Designing an antibody Fv against a Chromobacterium helix-turn-helix protein

The target was a helix-turn-helix domain-containing protein from Chromobacterium.

Target sequence: MTLNTLPIPRTLSTGEFAQAIGLQPQTIRKTYSKNGHALGIRPKKLPNGKLRWLEEDIVRLLKGDAV

Starting heavy and light chains, each numbered sequentially: VH: QVQLVQSGAEVKKPGSSVKVSCKASGGITGYFFFGWVRQAPGQGLEWVGSVISYNGKTNYARKFQGRVTITADKSSNIAYMELTSLRFEDTAVYYCARVLRPYDPERGTYYLKLITVWGQGTTVTVSS VL: QSALTQPPSASGSPGQSVTISCTGTYNNIGRYNSVSWYQQHAGKVPKLMIFEDDIRQSGVPDRFSGSKSGNTASLTVSGLQAEDEADYYCSSYDSSTNYLVFGGGTKLTVL

Predicted complex (target, then binder):
Amino acid sequence: MTLNTLPIPRTLSTGEFAQAIGLQPQTIRKTYSKNGHALGIRPKKLPNGKLRWLEEDIVRLLKGDAV
Amino acid sequence: QVQLVQSGAEVKKPGSSVKVSCKASGGITGYFFFGWVRQAPGQGLEWVGSVISYNGKTNYARKFQGRVTITADKSSNIAYMELTSLRFEDTAVYYCARVLRPYDPERGTYYLKLITVWGQGTTVTVSS
Amino acid sequence: QSALTQPPSASGSPGQSVTISCTGTYNNIGRYNSVSWYQQHAGKVPKLMIFEDDIRQSGVPDRFSGSKSGNTASLTVSGLQAEDEADYYCSSYDSSTNYLVFGGGTKLTVL
């Protein structure tokens, strides 16, 4: 998955994010709706309303390190 | 899909040591924040400590410092908890846990430690 | 002994509401520190019910609700059902020790 010039950052769906951390997708959506982010991560909202989560943000959460 | 599978039950004598393992699957390998929680018979949940798999950094509850060693092998995604100088009071179920520690960038601080997945538990019995 | 204080027991009849309190300090509940609630049926592994004070995990009935005020968090179970009989533990991040702390647990009995 590489363009001719620069790699496009990997993103995950809400379902993939939930699966990686052991929560349910609906739980991620509730947290996002309440706070504008889920567990400190702000997603990109596509025109169709679907959310995309940067893989590097999820990895940072999984590492447990400071930002 | 994240799962934590722990090693089997152990029967130990006072003064000996026990080492419990926990294999994580279904997550991103090498990026796992492992926690350990114990529960003595008829008692509540008690935090033992944690390890971050990618850098080996640990945090032990004060009660267990000096007796516990928690490690992780990031390539296999297996964590270990070793408890030494066992006493009768160490008889408990020991749970492995997937921990998240989200950071709030607006406040500049951590605000939550959350267990999202629990292992099945390992019963450790200290008996003479 | 426990860093967070819960009543050791609570009870109610089917259809009633029961509230379980969880009291800590400024460093573990009173500031930004979020509270989670875990349910444990007898002989079972604990299960996350609520986190960030009031966010229900998917699959948790809406009769379970959480709140926080000052140094006290609360779990309320409305419309109590027999299946709600379990032990309930609050937990939070303690800023002074940098580790997770638990309440002593509350045994909820459905009469």

Nothing here was measured; every structure and outcome is a computed prediction.

1. The design bearing heavy I28L was predicted to engage the target about as tightly as the starting design did. Heavy Ile28, in CDR-H1, rested against target Leu62, and leucine did the same. The two side chains are equally large and similarly hydrophobic, so their different branching apparently mattered little. The change was not kept.

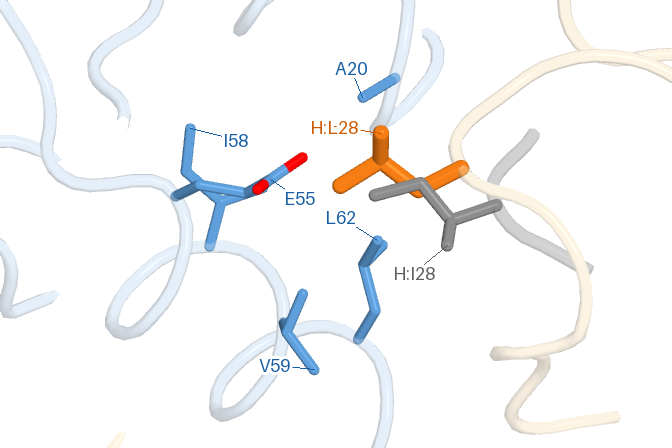
Heavy I28L near target Ile58, Val59 and Leu62, with the old side chain gray, the new one orange and target residues blue. Dashes in these pictures mark polar contacts in a single prediction; the discussion ignores those that don't recur across predictions.

2. Our model suggested that heavy Y54Q/R101L with light S58N had little effect on recognition. In CDR-H2, heavy Gln54 still touched target Lys63 but lacked tyrosine's hydrogen bond to target Asp65. In CDR-H3, heavy Leu101 gave up arginine's hydrogen bond to the target Gly64 backbone. Light Asn58, in CDR-L2, preserved serine's contacts, and heavy Ile28 reached target Ala20. The lost bonds seemed dispensable or compensated, and the starting design stayed.

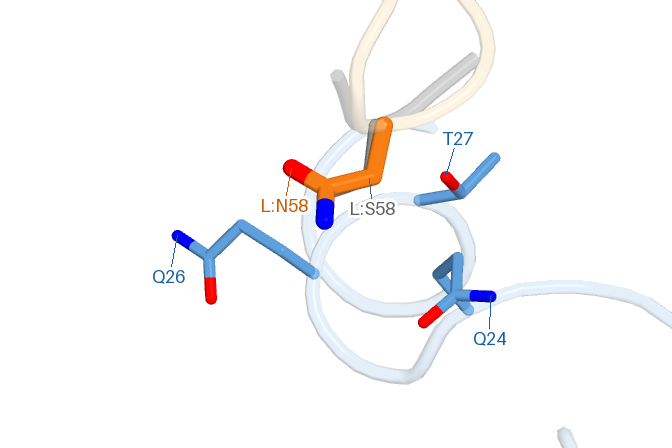
Light S58N beside target Gln24, Gln26 and Thr27.

3. The predicted outcome of heavy F33I for engagement of the target was essentially no change. Heavy Phe33, in CDR-H1, lay against target Gly64, whereas the smaller isoleucine only grazed that stretch. Elsewhere, heavy Tyr103 gained contact with target Ala66, while heavy Leu100 left target Leu61 and light Arg56 lost its backbone hydrogen bond to target Lys30. The ring appeared inessential, but the change was not adopted.

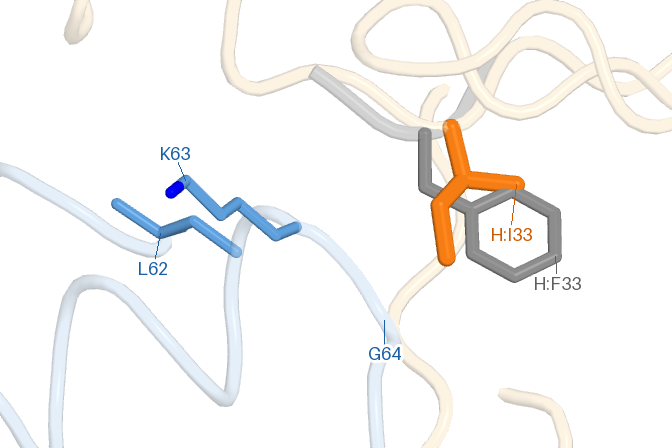
Heavy F33I beside target Leu62, Lys63 and Gly64.

4. With heavy E106P, predicted binding went down. Heavy Glu106, in CDR-H3, had formed a salt bridge with target Arg42, and proline made no lasting contact. Loss of the charge pair was the likeliest cause, although proline also restricts the backbone and may have strained the loop. Glutamate was retained.

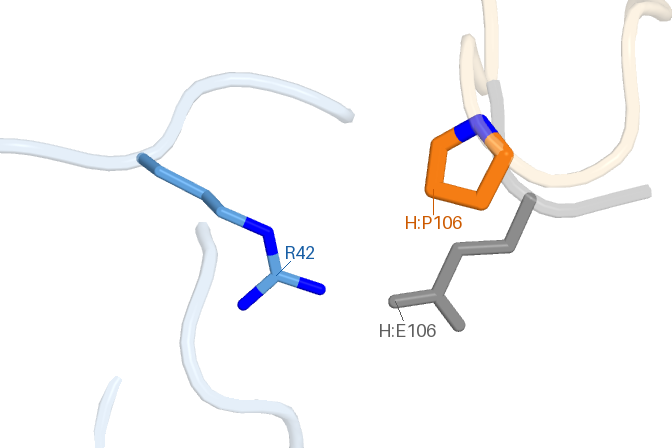
Heavy E106P near target Arg42.

5. The design bearing heavy G26M/N55D/P102I was predicted to engage the target far less tightly than the best design so far. Heavy Pro102, in CDR-H3, had nestled against target Leu39 and Leu61. Heavy Asn55, in CDR-H2, had brushed target Asp65, and heavy Gly26, in CDR-H1, had lacked a steady partner. The new complex could not be modelled reliably, so its contacts offered no explanation. Altered loop shapes or repulsion between aspartates were possible causes, and all three changes were dropped.

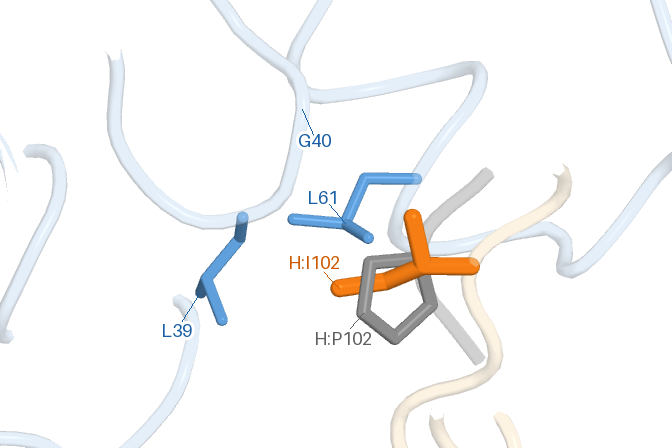
Heavy P102I with target Leu39, Gly40 and Leu61.

6. Our model suggested that heavy I28L/Y54E/K113L enhanced recognition of the target. Heavy Glu54 traded tyrosine's contacts with target Asp65 for a salt bridge with target Lys63. Heavy Leu28 touched target Ala20 as well as Leu62, and heavy Pro105 met target His37. Heavy position 113, in CDR-H3, had no stable contact before or after. The new charge pair was a plausible contributor, though its share was not isolated. This became the best design so far, carrying all three changes forward.

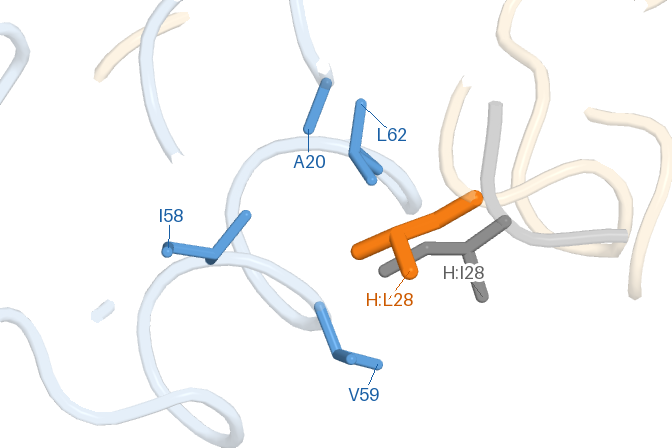
Heavy I28L among target Ala20, Ile58, Val59 and Leu62.

7. The predicted outcome of heavy R101T/Y110E with light Q57Y was a large loss of engagement. Heavy Arg101 and Tyr110, both in CDR-H3, had hydrogen-bonded to the target backbone at Gly64 and Ala66, and light Gln57, in CDR-L2, to target Thr27. No trustworthy arrangement emerged for the variant. Since design 2 had tolerated replacing heavy Arg101, losing its bond alone seemed an insufficient explanation. The changes were discarded.

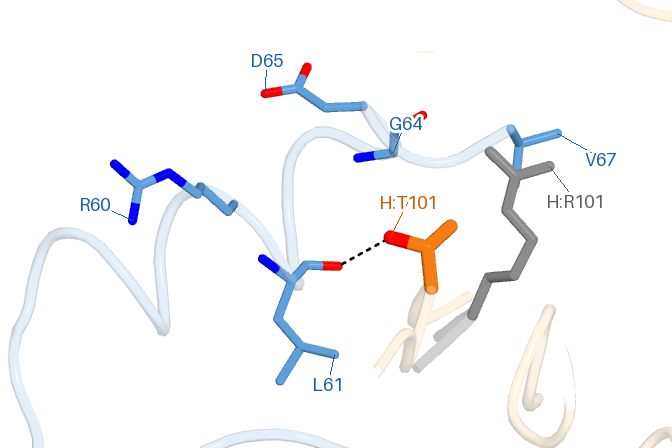
Heavy R101T near target Leu61, Gly64, Asp65 and Val67.

8. With heavy F32Y, predicted binding stayed about level. Either ring at this CDR-H1 position only skimmed target Leu62, and the added hydroxyl found no partner on the target. Heavy Tyr110 settled against target Ala66, while heavy Pro105 left target His37. The position seemed peripheral, and phenylalanine stayed.

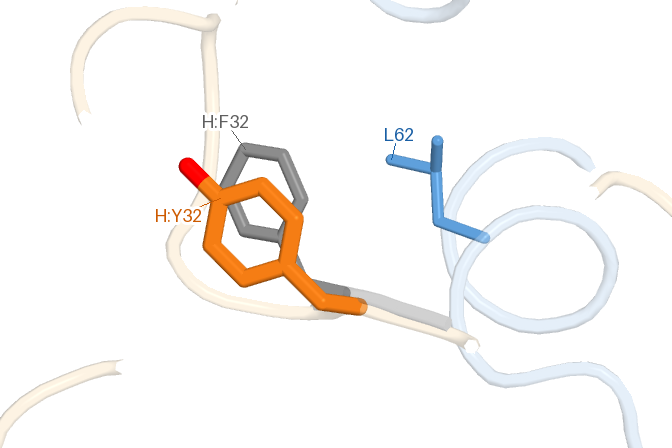
Heavy F32Y beside target Leu62.

9. The design bearing heavy R98E was predicted to engage the target less tightly than the best design so far. Heavy Arg98, at the base of CDR-H3, had donated a hydrogen bond to the target Ala20 backbone. Glutamate touched target Ile21 instead, but a carboxylate cannot donate to a backbone carbonyl, which probably explained the loss. Heavy Pro105 also left target His37, as it had harmlessly in design 8. Arginine was kept.

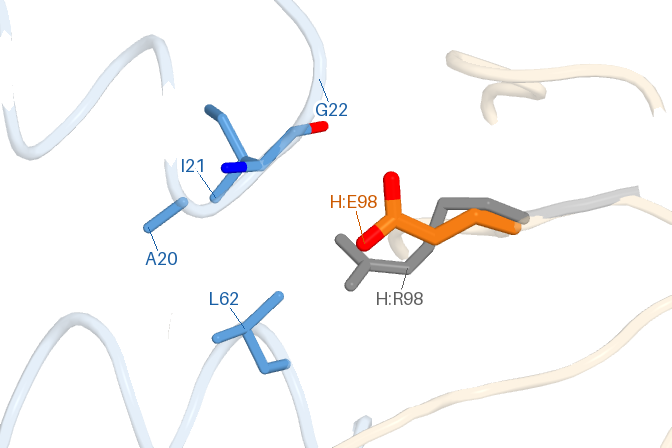
Heavy R98E with target Ala20, Ile21, Gly22 and Leu62.

10. Our model suggested that heavy G27D/L28P with light S58T left recognition about the same. Neither new CDR-H1 residue held a target contact, so leucine's packing against target Ala20 and Leu62 vanished, as did that of heavy Thr116 against target Gly22 and Leu23. Light Thr58, which shares serine's hydroxyl, still touched target Gln24 and hydrogen-bonded to target Thr27. The contacts did not explain why the lost packing cost so little. None of the changes was kept.

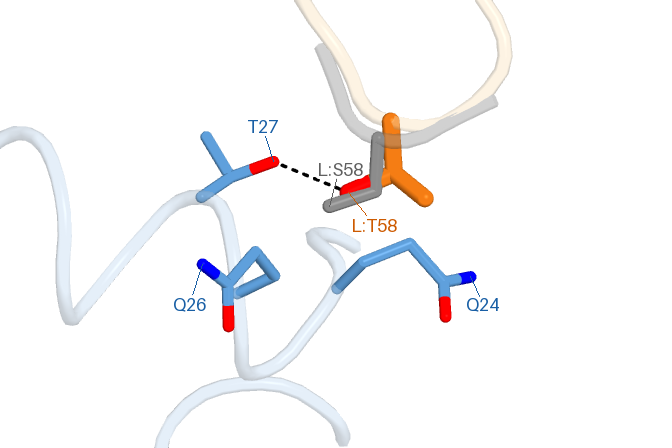
Light S58T beside target Gln24, Gln26 and Thr27.

11. For light I55M, the computed outcome was no appreciable change in engagement. Light Ile55, in CDR-L2, lay against target Lys30 and Lys34, whose long aliphatic stems can accommodate a hydrophobic neighbour. Methionine also reached target Thr31, but among other shifts, light Glu52 lost its hydrogen bonds to target Thr31 and Lys34. Gains and losses may have cancelled, and isoleucine remained.

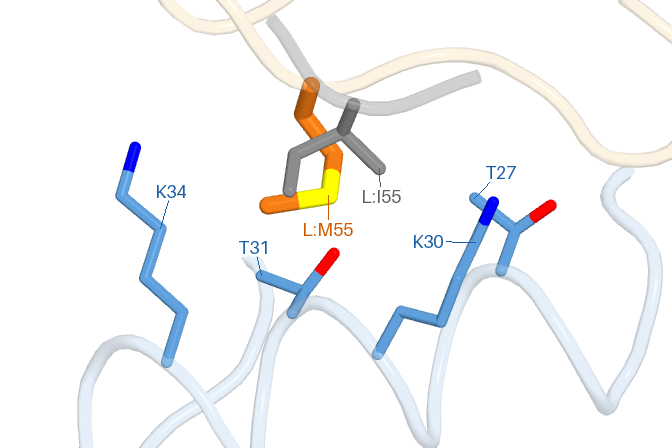
Light I55M against target Thr27, Lys30, Thr31 and Lys34.

12. With heavy E54D, predicted binding more or less stayed put. Aspartate is a methylene shorter than glutamate, yet it kept both the packing and the salt bridge with target Lys63. The flexible lysine could presumably adjust to either acid. Glutamate stayed in the design.

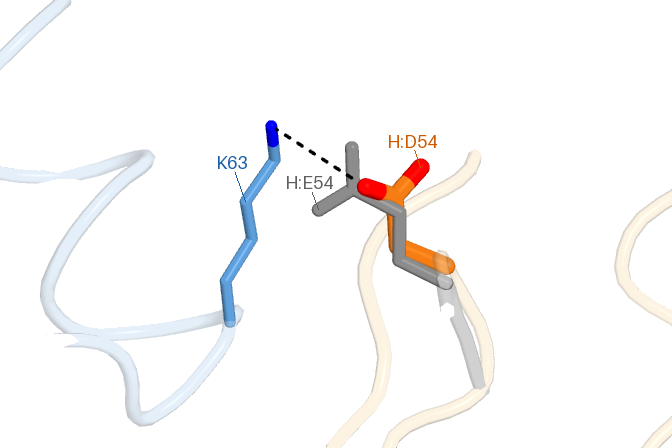
Heavy E54D beside target Lys63.

13. The design bearing heavy R98I and light I55E/S58L was predicted to engage the target far less tightly than the best design so far. Heavy Ile98 lost the bond to the target Ala20 backbone. Light Glu55 exchanged packing for a salt bridge with target Lys34, and light Glu52 lost its bonds to target Thr31 and Lys34. Light Leu58 reached target Gln26 but, lacking a hydroxyl, bonded to target Thr27 only through its backbone. Design 9 made the missing arginine a likely contributor, though the light changes could have added to the loss. All were dropped.

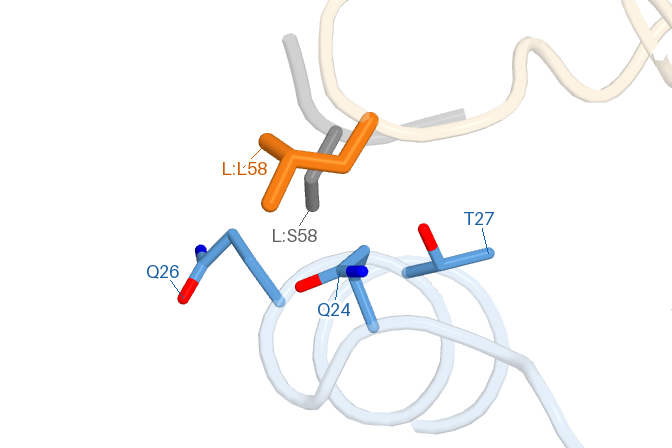
Light S58L beside target Gln24, Gln26 and Thr27.

14. Our model suggested that heavy F33Y/E54D/R101S hindered recognition of the target. Heavy Tyr33 still lay against target Gly64, and heavy Asp54 still paired with target Lys63. Heavy Ser101 lost the bond to the target Gly64 backbone, and the unchanged heavy Arg98 lost its bond to target Ala20. As heavy E54D alone had been neutral, the other changes were the likelier cause, perhaps by shifting CDR-H3. The set was not kept.

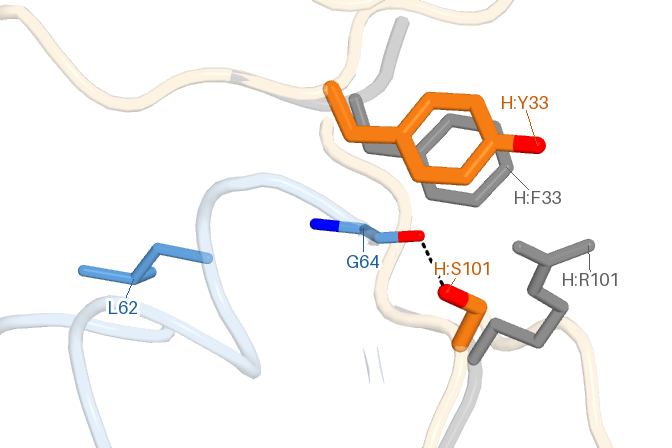
Heavy F33Y/R101S near target Leu62 and Gly64.

15. The predicted outcome of light Q57L for engagement of the target was an improvement. Glutamine had hydrogen-bonded to target Thr27, whereas leucine packed against both that residue and target Leu23. The framework residue light Phe51 also gained contact with target Thr31. Covering this partly nonpolar patch was apparently worth more than a hydrogen bond for which water could compete. The change was carried forward.

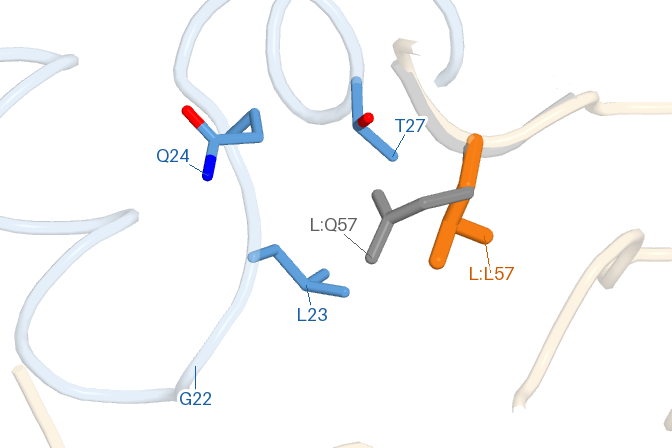
Light Q57L with target Gly22, Leu23, Gln24 and Thr27.

16. With heavy T29K/F33I/T109E, predicted binding went up. Heavy Lys29, in CDR-H1, formed a salt bridge with target Glu55, where threonine had had no regular partner. Heavy Ile33 lay against target Lys63 instead of Gly64, and heavy Tyr110 gained a hydrogen bond to the target Gly64 backbone. Heavy position 109, in CDR-H3, held no persistent contact in either form. Heavy F33I had been neutral in design 3, making the salt bridge an attractive but unproven explanation. All three changes were kept.

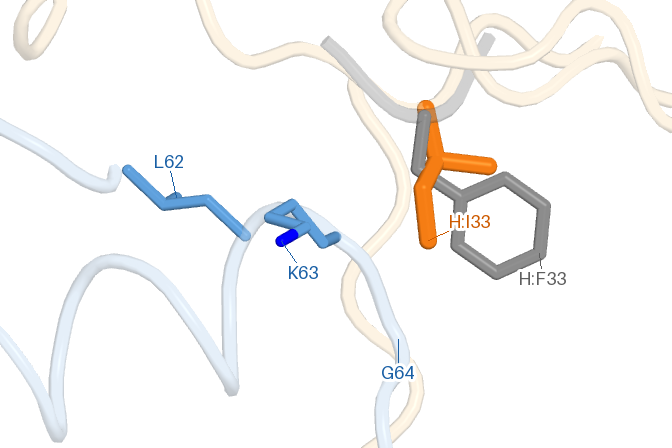
Heavy F33I near target Leu62, Lys63 and Gly64.

Design 16 was the best overall, combining heavy I28L/T29K/F33I/Y54E/T109E/K113L with light Q57L. Its interface was modelled with confidence, and it was predicted to bind far better than the starting design.

Final sequences: VH: QVQLVQSGAEVKKPGSSVKVSCKASGGLKGYFIFGWVRQAPGQGLEWVGSVISENGKTNYARKFQGRVTITADKSSNIAYMELTSLRFEDTAVYYCARVLRPYDPERGEYYLLLITVWGQGTTVTVSS VL: QSALTQPPSASGSPGQSVTISCTGTYNNIGRYNSVSWYQQHAGKVPKLMIFEDDIRLSGVPDRFSGSKSGNTASLTVSGLQAEDEADYYCSSYDSSTNYLVFGGGTKLTVL

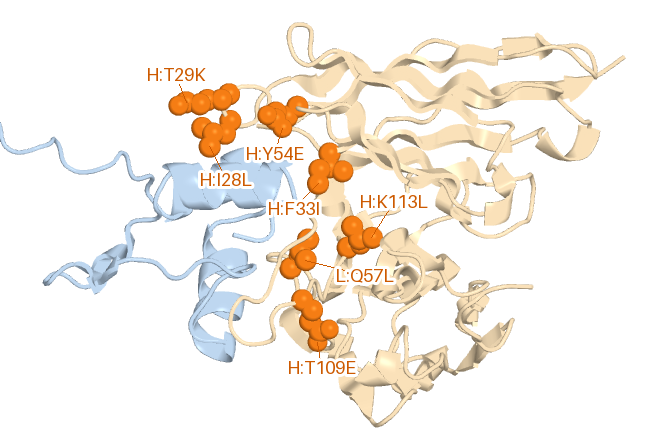
The whole final complex, with the target pale blue, the binder pale orange and side chains that differ from the start as orange spheres.

The predictions favored a CDR-H3 that combined nonpolar packing with specific polar contacts. Heavy Leu100 and Pro102 covered target Ile21, Leu39 and Leu61, while heavy Arg98, Arg101, Tyr110 and Thr116 hydrogen-bonded to the target backbone. Single changes supported arginine at heavy 98 and glutamate at heavy 106, opposite target Arg42. Heavy Arg101 was replaceable in at least one combination.

Around the target helix ending at Lys63, the favored design placed heavy Leu28, Tyr31 and Ile33 for packing, although positions 28 and 33 tolerated variation. It also carried a base at heavy 29, facing target Glu55, and an acid at heavy 54, facing target Lys63. Both arrived alongside other changes, and heavy Glu54 ended up touching the lysine without a salt bridge. On the light chain, the predictions favored leucine at 57, with a hydrophobic residue at 55 and a small polar one at 58. Light Glu52 and Asp54 supplied polar partners for target Thr31, Lys34 and Asn35.

The predictions argued against reversing the charge of heavy Arg98 or putting proline at heavy 106. More tentatively, because the evidence came from combined changes, they disfavored replacing heavy Pro102 or Tyr110, putting small polar residues at heavy 101, and introducing light Glu55, Tyr57 or Leu58.